Student: The target is a hemerythrin family protein from Nitrospirota: MPLISWNDTLSVHIWEFDEHHKKIINLLNGLYDAISAKKGSTIVEPVIVELIDYTRYHFAAEEKLMNKYSFPGVSGHEHEHKELIAKVVDFQEQFRAGKAKIDFSLLNFLKTWLTKHIMGTDKKYSSFLKEKGIR

The starting binder is a nanobody, numbered sequentially along its chain: EVQLVESGGGLVQAGGSLRLSCAASGRTDSTYYMGWFRQAPGKERTFVARISLIYGITYYADSVKGRFTISRDNAKNTVYLQMNSLKPEDTAIYYCAAKETYGGSENYDYWGQGTQVTVSS

Predicted starting complex, target first:
Amino acid sequence: MPLISWNDTLSVHIWEFDEHHKKIINLLNGLYDAISAKKGSTIVEPVIVELIDYTRYHFAAEEKLMNKYSFPGVSGHEHEHKELIAKVVDFQEQFRAGKAKIDFSLLNFLKTWLTKHIMGTDKKYSSFLKEKGIR
Amino acid sequence: EVQLVESGGGLVQAGGSLRLSCAASGRTDSTYYMGWFRQAPGKERTFVARISLIYGITYYADSVKGRFTISRDNAKNTVYLQMNSLKPEDTAIYYCAAKETYGGSENYDYWGQGTQVTVSS
Repeated sequence: MPLISWNDTLSVHIWEFDEHHKKIINLLNGLYDAISAKKGSTIVEPVIVELIDYTRYHFAAEEKLMNKYSFPGVSGHEHEHKELIAKVVDFQEQFRAGKAKIDFSLLNFLKTWLTKHIMGTDKKYSSFLKEKGIR
Repeated sequence: EVQLVESGGGLVQAGGSLRLSCAASGRTDSTYYMGWFRQAPGKERTFVARISLIYGITYYADSVKGRFTISRDNAKNTVYLQMNSLKPEDTAIYYCAAKETYGGSENYDYWGQGTQVTVSS
């Protein structure tokens, strides 16, 4: 059973961003599977690196579009992005130093953050851009 | 330790297509990303596209999104760049690159010799 299953309530009604969100979800589900199978760090850490890399890529795409159309909430949205990235980078540093574990506590944090961000924060730009006819 | 050989470059009219190939040999099992960069005359080398070798996740520069597609053939250790709707500003030497370490350096570890792509108007 995947950690997160895609469903249409997660859609932000922008095809590119829905595809990005699906790939992030797949990476999280892959991390869940690797932890559940008790895979070692040589399997698990590359998943985290990919998740960070792809999330940065996705955030850059969102921020570019929000700025292009002058979405009023862009500064608050970018702040949420920066906070997540800072937390994940800090976790990665602690993990490499042997001070943190990749476990279900991390997964629950990431699941909760992602679903709340998509369902709440991302939906704000979705409504704004829908009024402008952007899909 | 990893050798990269590009092919498929050439001269093409604006609006046309080309497919670049990058064949990898040597110790490829430690390689995390493979991708393409390009360098126009007198300019810095810039990112074009990359693909994760573990998960097949693709990344693109904004200037090529929707026009270029990166893909791989695991059986042949080959990465492809399908370039459609080519523009004169796509004219450059295209380099294949591979990144061996994950999470360490942002620089790519291995580079091919490059293949010239010229798009005429």

How does it sit?

Tutor: Against a helical face. In CDR1, binder Y32 and Y33 hydrogen-bond to target E50 and D53, respectively. CDR2 gathers around target E50, CDR3 touches near target P46, and framework D62 and K65 form salt bridges with target K64 and E16. All structures and binding effects here are computed, not measured.

Student: In CDR2, S52 hydrogen-bonds to target E50, and I57 rests against target E50 and Y54. Should a variant with S to H at position 52 and I to Y at position 57 bind worse?

Tutor: Yes, far worse, by prediction, with no reliable pose. Two rings may crowd this spot, though neither mutation can be blamed alone.

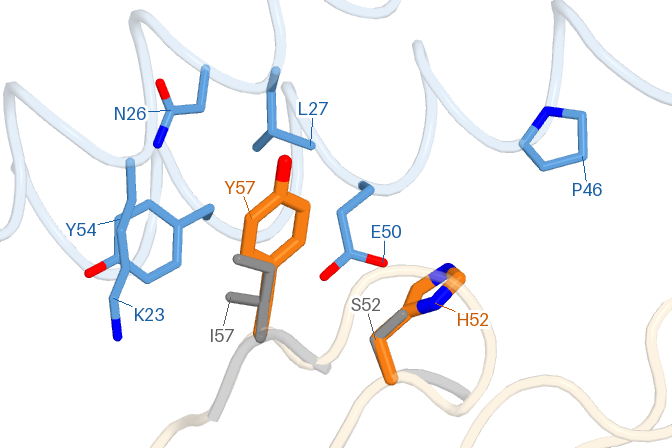
S to H at position 52 and I to Y at position 57, overlaid on the parent pose near target E50 and Y54, with old side chains gray, new ones orange and target residues blue. Dashes in these pictures mark polar contacts in a single prediction; some don't hold up in repeat predictions, and the text doesn't count them.

Student: Binder Y59 hydrogen-bonds to target E50 and lies against D53, Y54 and Y57, while binder Y102 touches target E45, P46 and V49. Suppose we introduce Y to R at position 59 and Y to D at position 102?

Tutor: Predicted binding weakens sharply, and the placement is uncertain. Losing both aromatic surfaces probably costs packing.

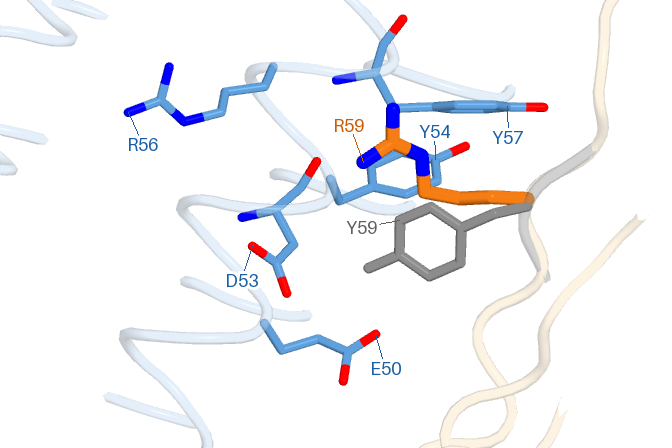
Y to R at position 59, overlaid on the parent pose near target E50, D53, Y54 and Y57.

Student: How does I to V at position 57 alone, beside target E50 and Y54, affect recognition?

Tutor: Predicted recognition suffers, and no dependable pose emerges. Valine is one carbon shorter and may leave a gap.

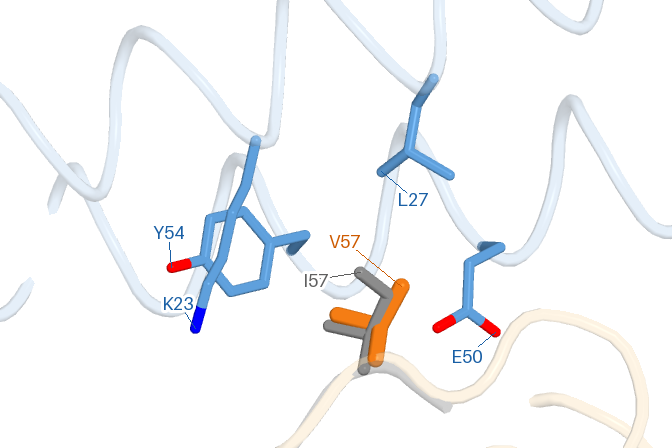
I to V at position 57, with target K23, L27, E50 and Y54.

Student: Binder I54 in CDR2 only grazes target P46. Is I to V at position 54 an upgrade?

Tutor: No, a predicted downgrade, without a clear pose. So faint a contact hardly explains the loss.

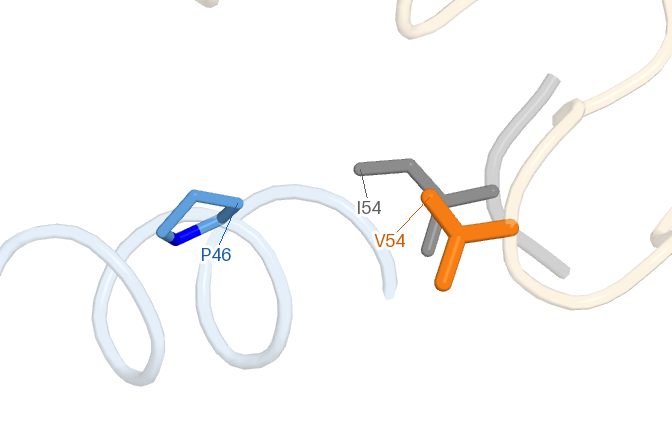
I to V at position 54, with target P46.

Student: Binder Y33 rests on target D53 and hydrogen-bonds to it. Is Y to L at position 33 an improvement or a regression?

Tutor: A large predicted regression, with no settled placement. Leucine has no hydroxyl to offer the carboxylate, which may be why.

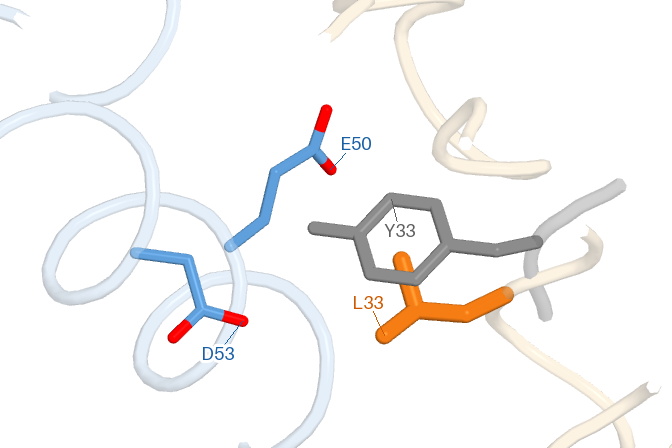
Y to L at position 33, with target E50 and D53.

Student: Does I to R at position 54, replacing that light touch on target P46, make the binder stickier?

Tutor: Yes, it is predicted to be stickier, and it becomes the parent sequence. R54 brushes target I43, and binder Y102 gains a hydrogen bond to target E45. Longer reach might suit this position, though the direct contact is too faint to explain much.

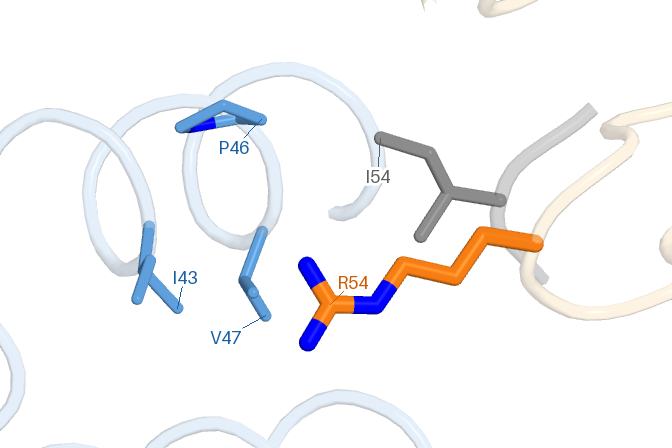
I to R at position 54, with target I43, P46 and V47.

Student: In this parent, Y59 lies against target D53, Y54 and Y57. Should Y to R at position 59, by itself, bind worse?

Tutor: Yes, far worse in the prediction, and its pose is unresolved. Despite the nearby acids, positive charge apparently cannot replace the ring's fit.

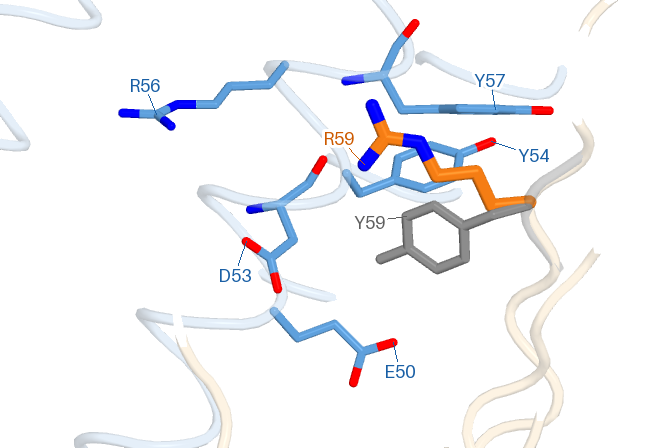
Y to R at position 59, overlaid on the parent pose near target E50, D53, Y54 and Y57.

Student: Binder I57 now touches target L27, E50 and Y54, while binder T58 skims target K23, Y54 and Y57. What would happen with I to E at position 57 and T to I at position 58?

Tutor: Binding would probably weaken greatly, and no trustworthy pose appears. Glutamate could repel target E50 and suit L27 poorly, but either mutation may contribute.

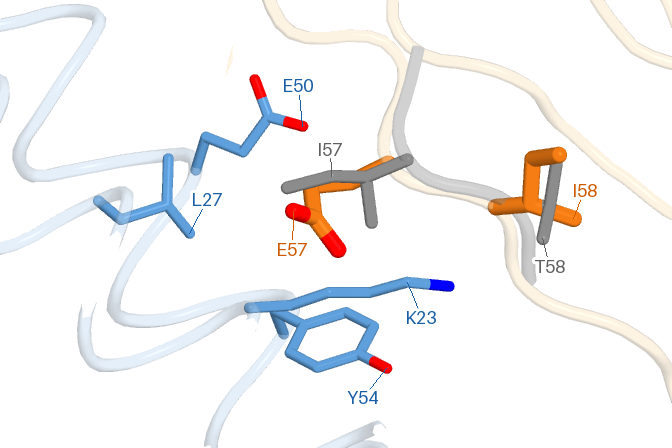
I to E at position 57 and T to I at position 58, overlaid on the parent pose near target K23, L27, E50 and Y54.

Student: How does T to P at position 58, given threonine's marginal contacts, affect recognition?

Tutor: Predicted recognition suffers badly, leaving the placement unclear. Proline restricts the backbone and lacks an amide hydrogen, so it may displace the neighbouring binder I57 and Y59.

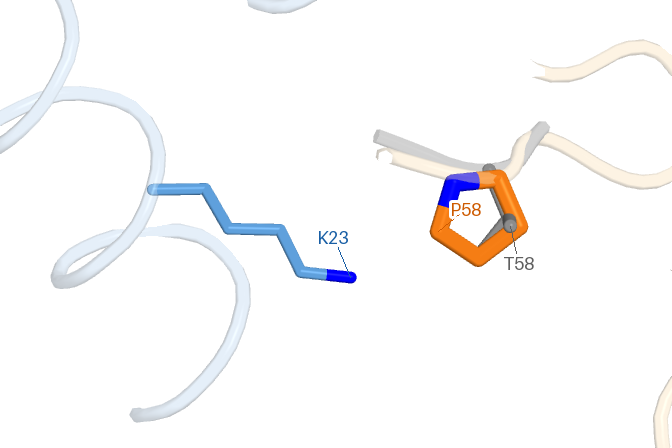
T to P at position 58, overlaid on the parent pose near target K23.

Student: Binder I57 meets target L27, E50 and Y54, and G103 in CDR3 barely reaches target V49. Is I to H at position 57 with G to V at position 103 an upgrade?

Tutor: No, a steep predicted downgrade, with no convincing pose. Histidine may fit isoleucine's space poorly, or valine may constrain CDR3.

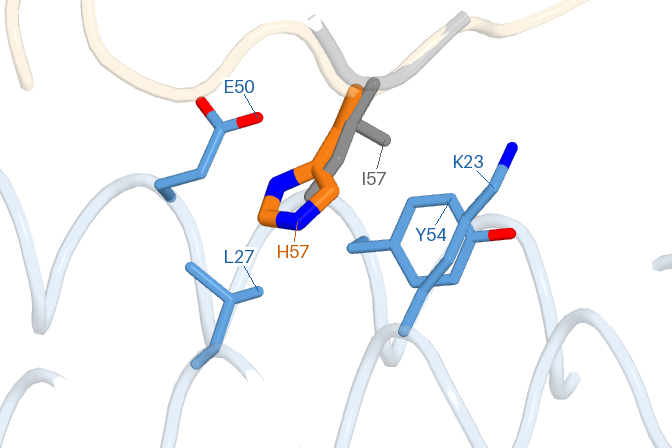
I to H at position 57, with target K23, L27, E50 and Y54.

Student: Take T to R at position 58, which skims target K23, and Y to L at position 59, which covers target D53, Y54 and Y57. Improvement or regression?

Tutor: A large predicted regression, and the pose is uncertain. Leucine lacks the flat ring, and arginine could repel target K23, but their effects cannot be separated.

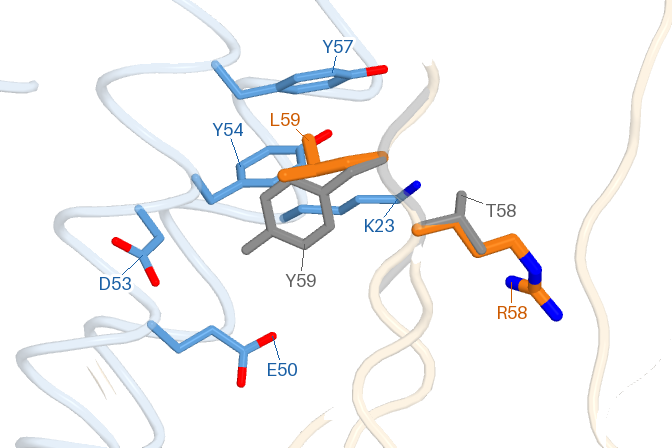
T to R at position 58 and Y to L at position 59, overlaid on the parent pose near target K23, E50, D53, Y54 and Y57.

Student: Binder Y59 leans on target D53, Y54 and Y57, and binder G104 just grazes D53. Does Y to D at position 59 with G to S at position 104 make it stickier?

Tutor: No, it is predicted to be much less sticky, with no firm placement. Aspartate removes the ring and brings negative charge near target E50 and D53, a plausible cause, although serine's share is unknown.

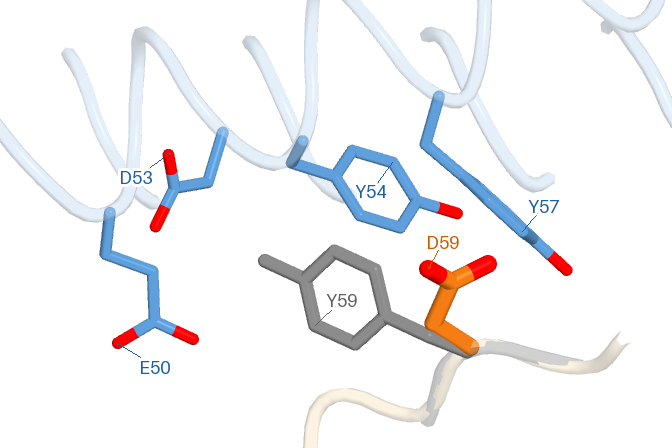
Y to D at position 59, overlaid on the parent pose near target E50, D53, Y54 and Y57.

Student: Y55 in CDR2 contacts target L27, V47 and E50, while N107 in CDR3 has no lasting contact. Should Y to F at position 55 with N to D at position 107 bind worse?

Tutor: No, it should bind better, by prediction, and both mutations enter the parent sequence. F55 lies against target P46, V47 and E50, and D107 makes no steady contact. Binder R54 now rests on target P46, while binder Y102 loses its hydrogen bond to target E45. Dropping the hydroxyl may suit this largely nonpolar patch, but neither mutation earns the credit alone.

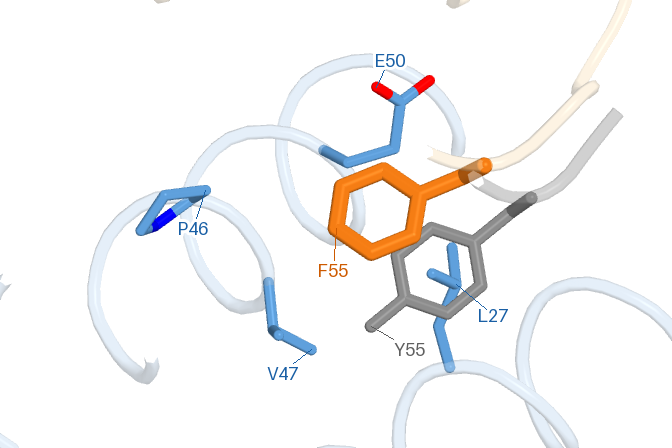
Y to F at position 55, with target L27, P46, V47 and E50.

Student: Binder G103 lightly touches target V49 and D53. Suppose we introduce G to Y at position 103?

Tutor: Predicted binding weakens. Y103 meets target R96, outside the parent's site, suggesting that the ring's bulk shifts the binder.

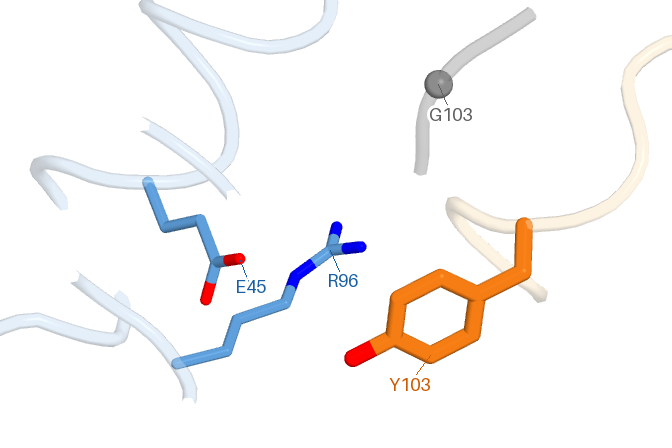
G to Y at position 103, with the parent overlaid on the new pose near target E45 and R96.

Student: Binder Y32 rests on target V49 and hydrogen-bonds to E50 and to the backbones of P46 and E50. How does Y to K at position 32 affect recognition?

Tutor: Predicted recognition improves, giving a new parent sequence. K32 has no persistent contact, but binder R54 and Y59 gain hydrogen bonds to the backbones of target I43 and Y54, respectively. The Y33 bond to target D53, the S52 bond to target E50 and R54's packing on target P46 disappear. Perhaps removing the ring lets the binder settle differently, or lysine's charge complements this acidic face.

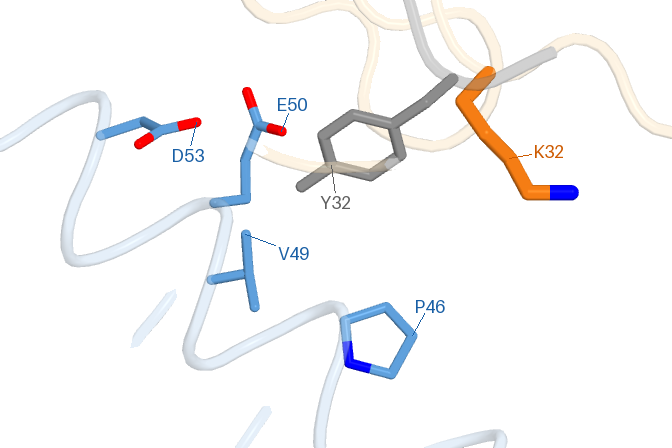
Y to K at position 32, with target P46, V49, E50 and D53.

Student: Binder Y59 now hydrogen-bonds to target E50 and the Y54 backbone, while lying against D53, Y54 and Y57. Is Y to P at position 59 an upgrade?

Tutor: No, a major predicted downgrade, without a reliable pose. Proline offers neither ring surface of that size nor a hydroxyl, and may distort the strand.

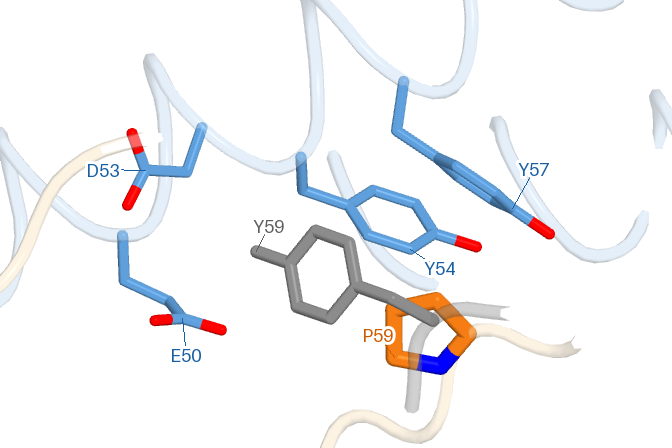
Y to P at position 59, with target E50, D53, Y54 and Y57.

Student: With those same contacts at stake, is Y to W at position 59 an improvement or a regression?

Tutor: A large predicted regression, with the placement in doubt. Aromatic character alone seems insufficient, so tyrosine's size and hydroxyl probably matter.

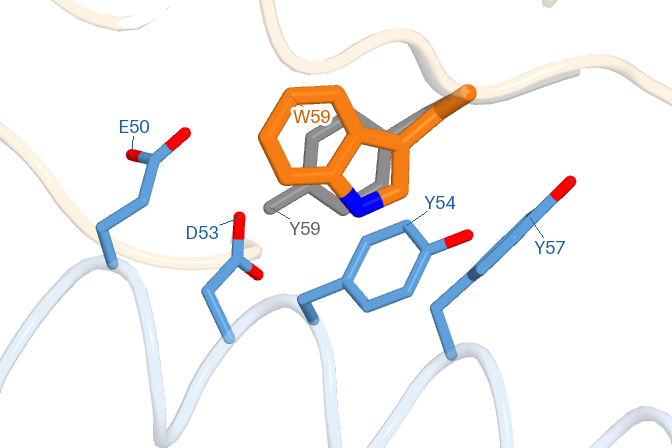
Y to W at position 59, with target E50, D53, Y54 and Y57.

Student: Which design is best overall?

Tutor: The one carrying K32, R54, F55 and D107: EVQLVESGGGLVQAGGSLRLSCAASGRTDSTKYMGWFRQAPGKERTFVARISLRFGITYYADSVKGRFTISRDNAKNTVYLQMNSLKPEDTAIYYCAAKETYGGSEDYDYWGQGTQVTVSS

It is predicted to bind far better than the start, with moderate confidence in the interface.

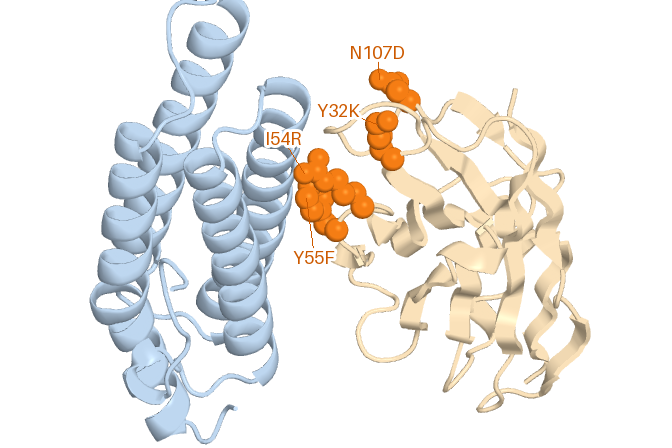
The final complex, with the target pale blue, the binder pale orange and side chains that differ from the start as orange spheres.

Student: What does this target want from a binder?

Tutor: The predictions favor a closely fitted CDR2 around target E50. That means tyrosine at binder position 59 for packing and hydrogen bonds, isoleucine at 57 against target K23, L27 and Y54, and probably phenylalanine at 55 against target L27, P46 and V47. Arginine at 54 reaches the target I43 backbone.

Around that core, the favored design keeps Y33, now bonded to target E50, and Y102 on target P46, with lysine at 32. Salt bridges join binder R50, D62 and K65 to target D53, K64 and E16, though none is tested separately.

The predictions disfavor replacing binder Y33, I57 or Y59, shortening I54, putting proline at 58, or adding bulk at 103.